# A minibinder at the helix and loop surface of a DUF1893 protein

The target was a DUF1893 domain-containing protein from Bacillota, possibly a single domain of it: MHLKGAVTLTDILEYAKEQLHNNNFSIVIVGENDVYTSTKHGVAPLLEILDGGNDVIKNSFVADKVVGKAAALLMVKGGVKEVYADIISSHALDVFEKYKIKTYYGNLVEYIINRDKTGMCPMEKAVIEVDEPNTAYDVLKKKIAEMRKGGH

The starting design was a 66-residue minibinder: QKPPSKKRFLKVYAEAIEKFLPIYKSGALSDEELAAASREFFLERFGNPKSADATTRVLLRSFRRQ

Computed backbone of the complex, before any changes:
Amino acid sequence: MHLKGAVTLTDILEYAKEQLHNNNFSIVIVGENDVYTSTKHGVAPLLEILDGGNDVIKNSFVADKVVGKAAALLMVKGGVKEVYADIISSHALDVFEKYKIKTYYGNLVEYIINRDKTGMCPMEKAVIEVDEPNTAYDVLKKKIAEMRKGGH
Amino acid sequence: QKPPSKKRFLKVYAEAIEKFLPIYKSGALSDEELAAASREFFLERFGNPKSADATTRVLLRSFRRQ
């Protein structure tokens, strides 16, 4: 492999990881002709990209602070090439393995907890029985809309 | 300023490897001197200090893995 001796977390993915940490972003997407960065937590950045028809995820290198199953399914829907996660859930790893996405991570956890640490993240609950990316996108969009209406 | 995309990164990074890998292998510069020269190279091309810093660290880690 031509990059094996020069890259043990492809140099592009390592670059994305450096940008993630040095700028305190929650996600960095290094796409072919564009880059996307955000400090927003959860799956909102991925949904905004997919909802807007932006193809920055396609064949991209993604560095993300926290990757659960919901984020993993959305990244697969967008056509991600490789992923680094500071924290990844076992369910997210299963998704990436199923869809043959090369994945690196710092810490592995069973599931992603909610912000107040009382249980599983609502987005993770919403897709726990969902394995198909297009279905996950529809479910997550509906869940976010429900939370915004009723979460007051 | 935005970090460089994959296309921009790969172009500049390949140029950096061509320029700096022989210098690294020869031992002509200390690690600190090489880092400074590489950072200046990336800053000139990316215009973004944090992107230059990030890419310099990636480049030097890549050389050390040789």

The target's site combined a helix, exposing Asp11, Ile12, Glu14, Tyr15, Glu18, Gln19 and Asn22, with neighboring strands and an acidic loop from Gly31 to Asp34. The binder's N-terminal tail and first helix lay across that loop and Ile12, while its third helix faced the target helix with a row of arginines.

All structures and binding outcomes here come from calculation, and none was measured. Each variant was built on and compared with the template, the best design up to that point.

## The Ile12 and Phe61 patch and the target helix

K6W was predicted to bind far better and became the template. Lys6, at the start of the binder's first helix, had rested against target Ile12 and Phe61 and formed a salt bridge with Glu32. Tryptophan gave up the salt bridge but kept those contacts and the main-chain hydrogen bond to Gly31. It also packed against Val30 and Gly31 and hydrogen-bonded to the Asn59 backbone. The indole probably suited this patch because it offers both a broad nonpolar face and an NH donor.

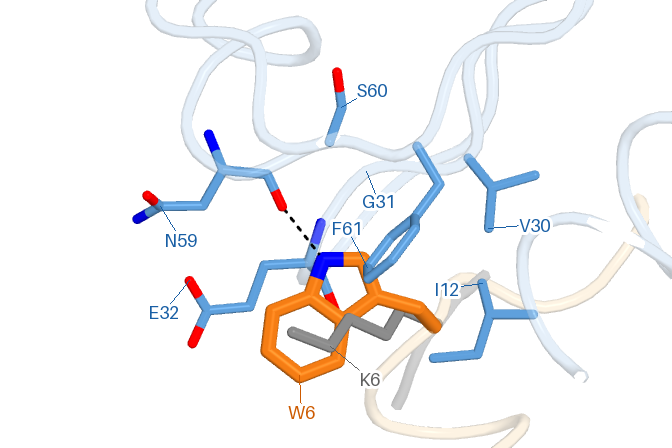
K6W beside target Ile12, Val30, Glu32, Asn59 and Phe61, with the old side chain gray, the new one orange and target residues blue. Throughout, dashed lines are the polar contacts of just the one model drawn; some don't hold up in repeat predictions, and the text doesn't count them.

V58I was disfavored by the calculation. In the binder's third helix, isoleucine touched the same target residues as valine: Asp11, Glu14 and Tyr15. Nearby, binder Ser51 lost its hydrogen bond to Gln19. The extra carbon may have nudged the helices out of their fit, though the contacts gave no clear cause.

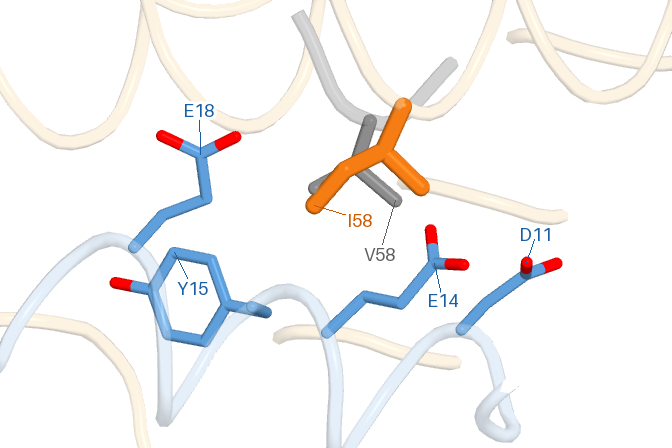
V58I with target Asp11, Glu14, Tyr15 and Glu18.

W6M + T55S was predicted to boost binding, and both substitutions were carried forward. Methionine, flexible and nonpolar, still lay against target Ile12, Gly31, Glu32 and Phe61, but lacked the Val30 contact and the bond to Asn59. Position 55, in the third helix, only grazed Tyr15 as either threonine or serine. Binder Pro4 gained a backbone hydrogen bond to Tyr15, but the improvement could not be assigned to either substitution.

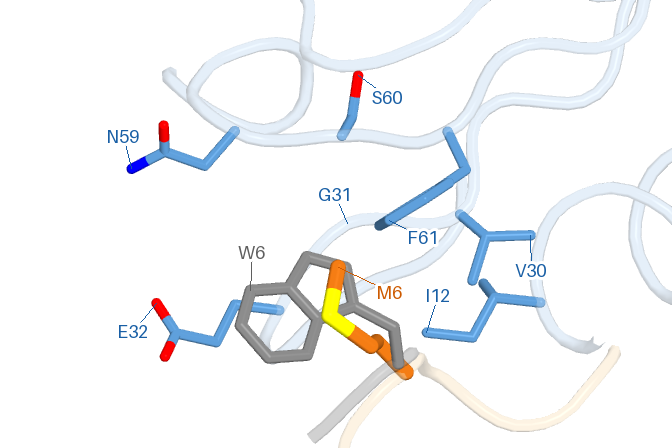
W6M among target Ile12, Val30, Gly31, Glu32, Asn59 and Phe61.

Predicted affinity was lower for A54S. Binder Ala54 sat against Tyr15, Glu18 and Gln19 on the target helix. Serine kept these neighbors and added a hydrogen bond to Asn22. A hydroxyl must shed water to enter such a contact, and the new bond may not have repaid that cost.

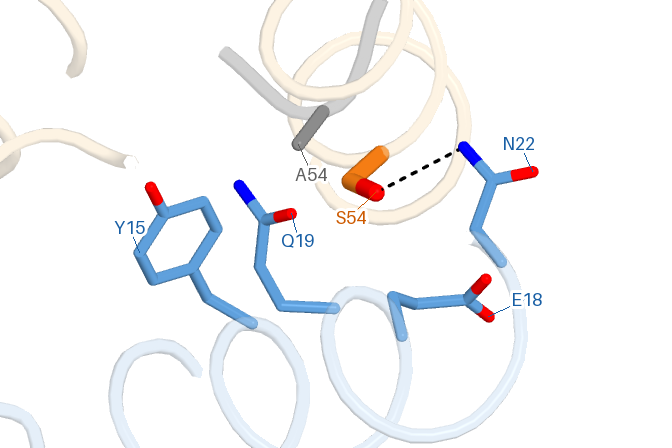
A54S facing target Tyr15, Glu18, Gln19 and Asn22.

M6W + N48D was expected to be a stronger binder and became the template, retaining Ser55. Tryptophan recovered the contact with target Val30 and the hydrogen bond to the Asn59 backbone. Position 48, in a binder loop, had no lasting target contact as asparagine or aspartate. The restored indole was a tempting explanation, but this pair did not isolate it, and the earlier move to methionine had also accompanied a gain.

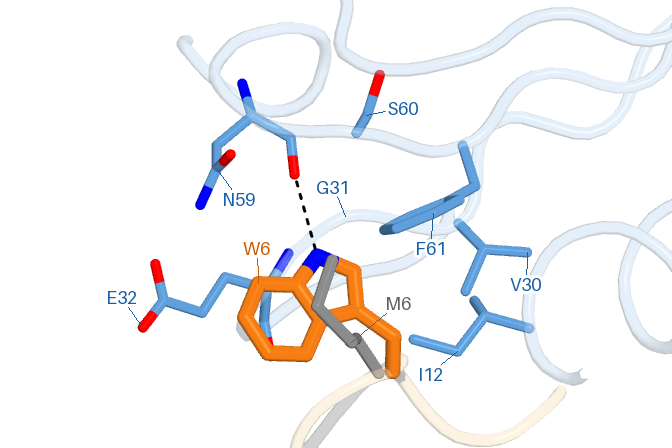
M6W with target Ile12, Val30, Glu32, Asn59 and Phe61.

W6H + S51N was strongly disfavored by the calculation, and no reliable complex emerged. Histidine is smaller and more polar than tryptophan or methionine, so it may have covered the target's Ile12 and Phe61 patch poorly. Asparagine also replaced the binder serine that bonded to Gln19, and either change could have been responsible.

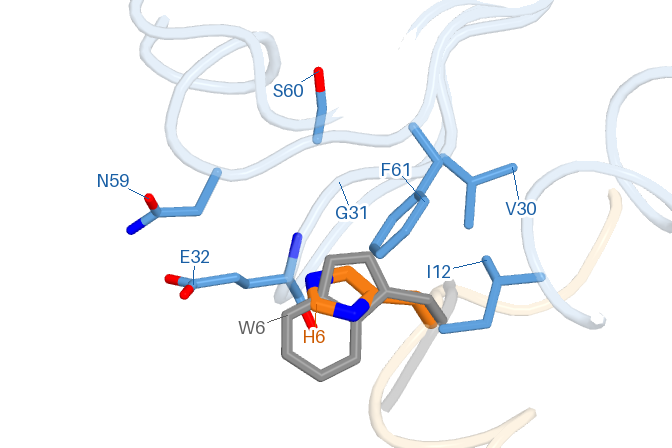
W6H at the target patch around Ile12, Val30 and Phe61.

## Around Tyr15 and Asn22

F9I + K50Y was predicted to bind much worse. Isoleucine in the binder's first helix still reached target Ile12 and Tyr15, but without phenylalanine's flat ring. Tyrosine at binder position 50 kept the contact with Asn23 and lost lysine's hydrogen bond to the Asn22 backbone. Binder Tyr13 also lost its bond to Asp11, suggesting a wider shift that could have started at either position.

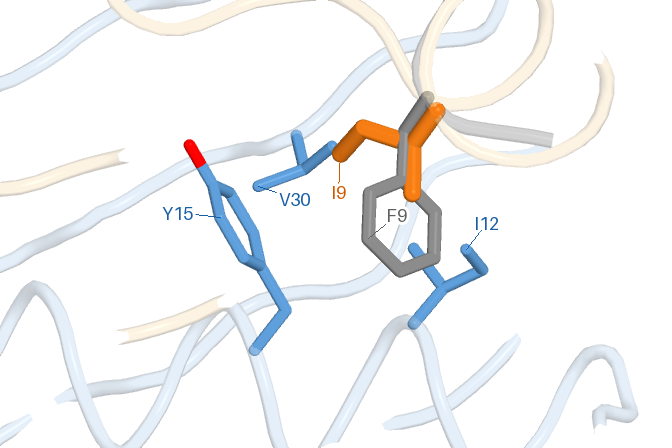
F9I near target Ile12, Tyr15 and Val30, with the old binder laid onto the new pose.

A54V + R57L left predicted affinity about unchanged, and the template stayed as it was. Valine kept alanine's contacts and extended to target Asn22. Leucine still leaned on Glu18, but gave up arginine's salt bridge to it and the hydrogen bond to Asn22. Either those polar interactions mattered little, or added nonpolar contact offset their loss.

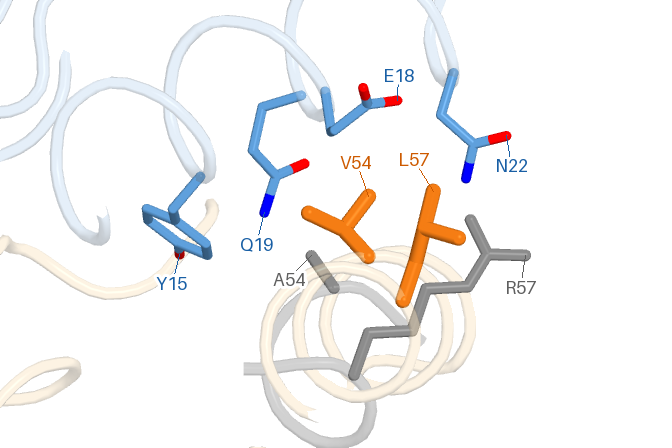
A54V + R57L opposite target Tyr15, Glu18, Gln19 and Asn22.

## The first helix at Asp11

Y13H was expected to be a far weaker binder. Tyr13, in the binder's first helix, had lain against target Asp11 and hydrogen-bonded to it. Histidine lost both interactions and touched target Val7 instead. The shorter ring presumably could not place a donor where the tyrosine hydroxyl had been.

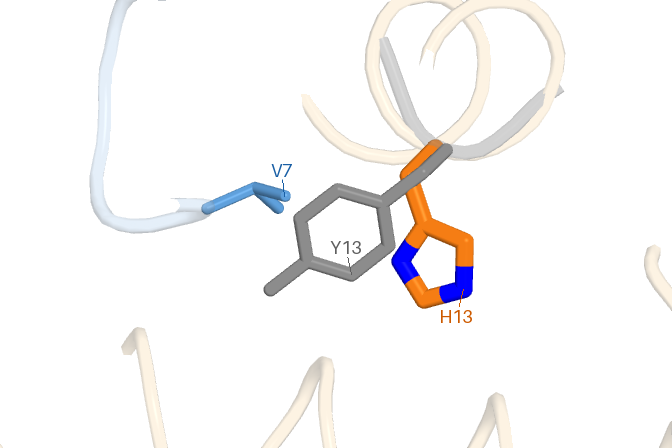
Y13H and target Val7, with the old binder superposed on the new pose.

Y13T was also predicted to diminish binding, though less severely. Threonine made no persistent contact with the target. It has a hydroxyl, but close to the backbone, so reach to Asp11 was probably what it lacked.

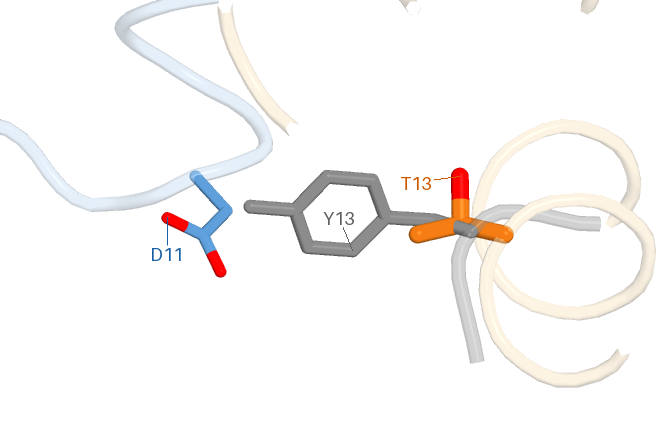
Y13T beside target Asp11.

For L10E + Y13R, predicted affinity was much lower. Arginine did reach target Asp11 and formed a salt bridge. Glutamate still touched Ile12, but put a negative charge where binder Leu10 had offered a hydrocarbon surface. That mismatch may have outweighed the salt bridge, or arginine may itself have been a poor stand-in for the tyrosine ring.

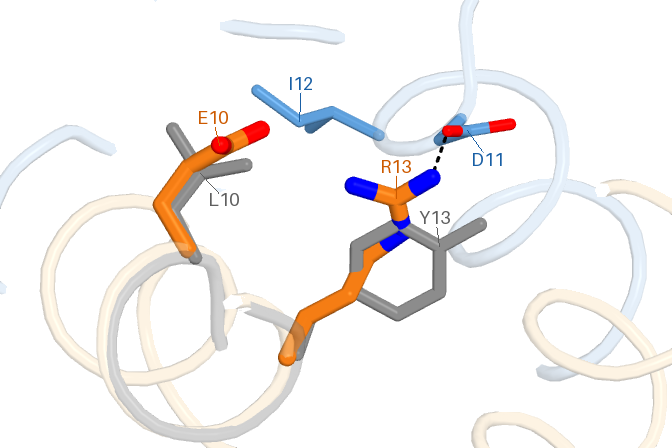
L10E + Y13R with target Asp11 and Ile12.

## Packing along Ile12, Tyr15 and Gln19

S51E was predicted to bind far worse. Glutamate in the binder's third helix kept serine's hydrogen bond to target Gln19 and added one to Tyr15. However, binder Pro4 lost its bond to Tyr15, Lys50 its bond to Asn22, and Ala54 its contact with Gln19. The longer side chain apparently displaced its neighbors, and its charge may have been unwelcome on this acidic surface.

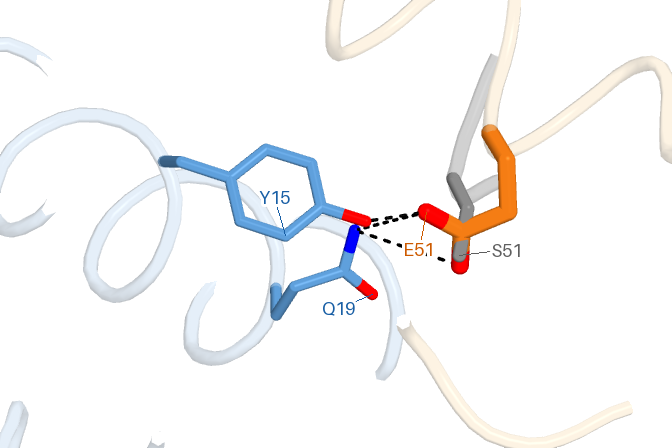
S51E with target Tyr15 and Gln19.

The calculation heavily disfavored F9G, giving no dependable binding pose. Binder Phe9 had bridged target Ile12 and Tyr15. Glycine removed that side chain entirely and tends to destabilize helices, so both the interface and the first helix may have suffered.

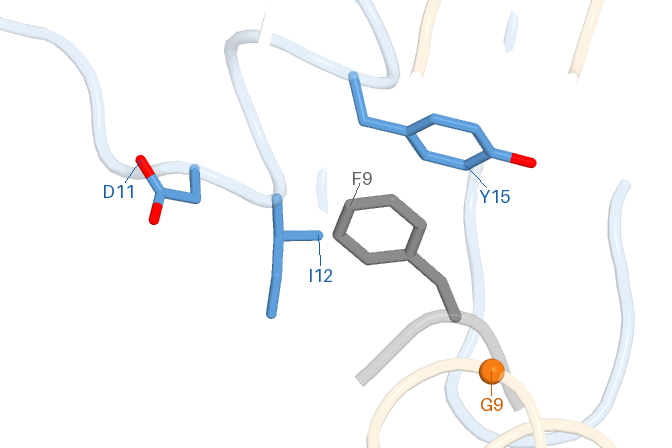
F9G near target Asp11, Ile12 and Tyr15, with the variant laid onto the earlier design's pose.

L10N + A54L was expected to be a much weaker binder. Polar asparagine only brushed target Ile12, where leucine had packed. At binder position 54, leucine touched Glu18, Gln19 and Asn22 but lost Tyr15, as though too bulky for alanine's place. The two effects could not be separated.

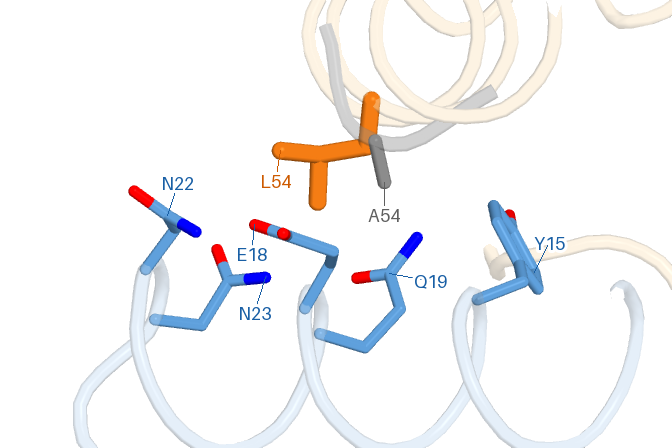
A54L with target Tyr15, Glu18, Gln19, Asn22 and Asn23.

## The tail and the acidic surfaces

K2E was predicted to diminish binding. Lys2, in the binder's tail, had formed a salt bridge with target Asp34, whereas glutamate found no stable partner. Reversing the charge removed an attraction and probably introduced repulsion from the acidic loop.

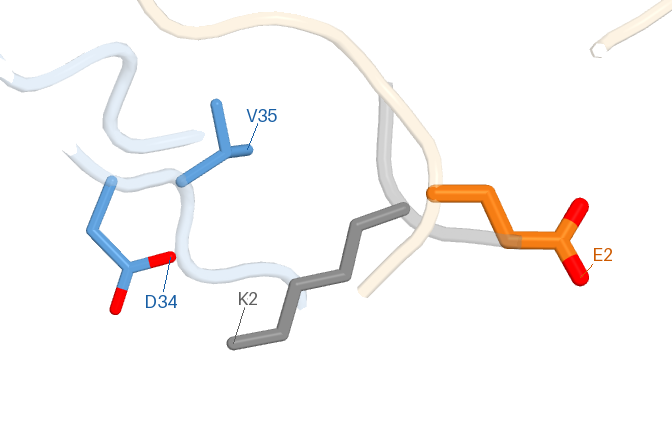
K2E near target Asp34 and Val35.

Predicted affinity fell sharply with K2N + V58I. Neutral asparagine likewise lost the link to target Asp34. Isoleucine added a contact with Glu18, while binder Ala54 no longer packed against Gln19, nor Arg57 against Glu18. Since V58I had been disfavored alone, both substitutions plausibly contributed.

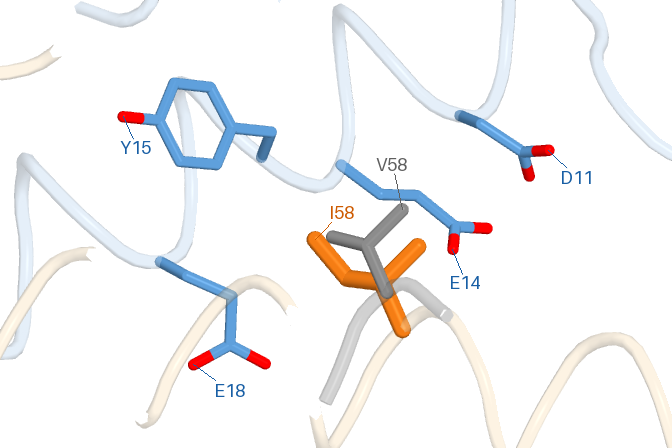
V58I against target Asp11, Glu14, Tyr15 and Glu18.

S5M + R65Y was predicted to bind far worse, and the binder could not be placed with confidence. Ser5, just before the binder's first helix, had hydrogen-bonded to the target's Glu32 backbone and nestled against Asn33 and Asp34. Methionine has no hydroxyl for such a bond, and tyrosine could not reproduce the salt bridge from binder Arg65 to Glu14. Either loss might have mattered.

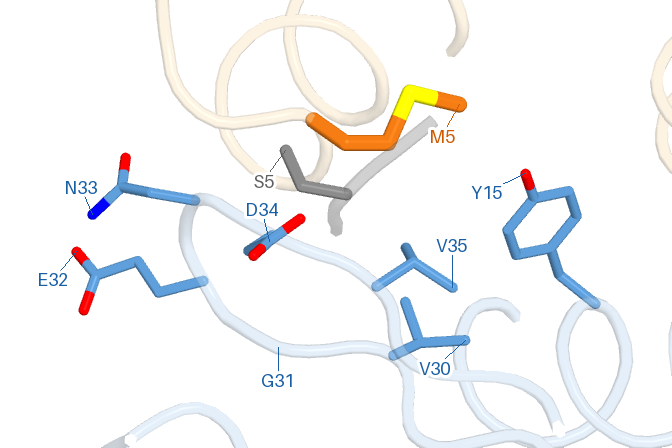
S5M by target residues Val30 to Val35 and Tyr15, with the variant superposed on the earlier design's pose.

K7E + F9H was strongly disfavored by the calculation, again without a trustworthy pose. Binder Lys7 had touched target Glu32 and shared a main-chain hydrogen bond with it, so glutamate risked bringing like charges together. Histidine put a smaller, polar ring where Phe9 had met Ile12 and Tyr15. Their separate contributions remained unknown.

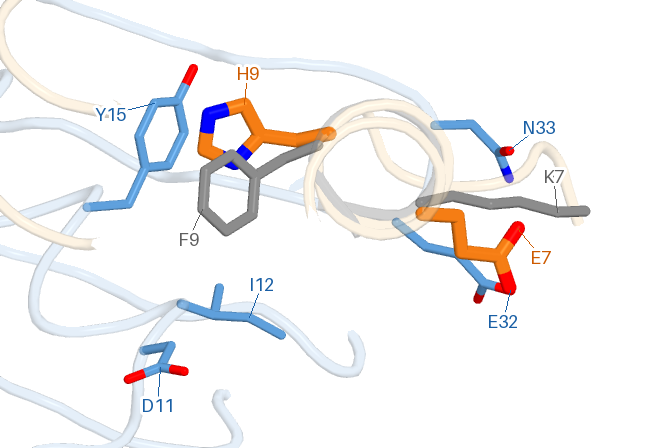
K7E + F9H near target Ile12, Tyr15 and Glu32, with the variant laid onto the earlier design's pose.

P3N + R61H was expected to be a far weaker binder. Asparagine in the tail kept proline's contact with target Val35 and hydrogen-bonded to Tyr15 and Gln19, but binder Lys2 lost its salt bridge to Asp34. In the third helix, histidine hardly reached Glu18, whereas Arg61 had formed salt bridges with both Glu14 and Glu18. A more flexible tail, the lost charge, or both could explain the result.

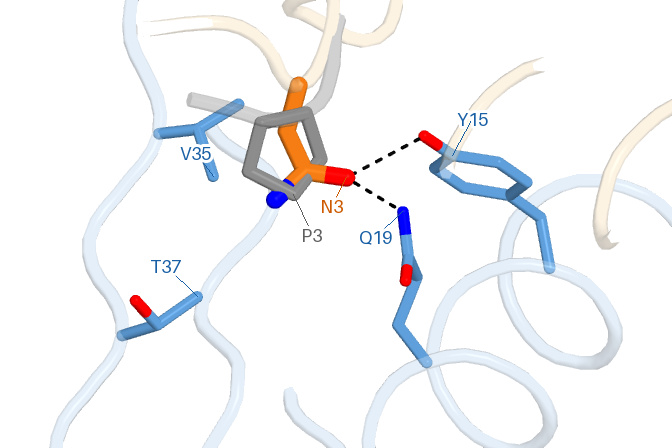
P3N with target Tyr15, Gln19, Val35 and Thr37.

## What this target wants

The best design came from the M6W + N48D variant and differed from the start by K6W + N48D + T55S: QKPPSWKRFLKVYAEAIEKFLPIYKSGALSDEELAAASREFFLERFGDPKSADASTRVLLRSFRRQ

Its interface was modelled with confidence, and it was predicted to bind far better than the starting design.

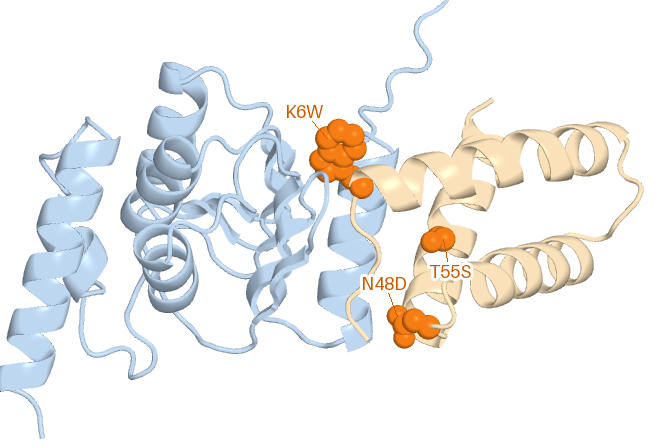
The final complex, with the target pale blue, the binder pale orange and side chains that differ from the start as orange spheres.

The predictions favored a large hydrophobic side chain at binder position 6, against target Ile12 and Phe61. Tryptophan had the clearest support, and methionine was also compatible. They favored keeping Phe9 over Ile12 and Tyr15, and Tyr13 with its long reach to Asp11. Nonpolar Leu10 probably helped too, though it was changed only in pairs.

Along the target helix, the calculation preferred the compact binder residues Ser51, Ala54 and Val58, with valine tolerated at 54 alongside Leu57. Around this core it favored positive charge facing the target's acids, most clearly Lys2 at Asp34. Paired variants gave weaker support for Lys7, Arg61 and Arg65, and for Pro3, Ser5 and Lys50. Asp48 and Ser55 were retained without an evident interface role.

The changes the predictions argued against were acidic side chains near the target's carboxylates, small or polar replacements in the hydrophobic patch, and extra bulk at positions 51 and 58, even when it brought a new hydrogen bond or contact.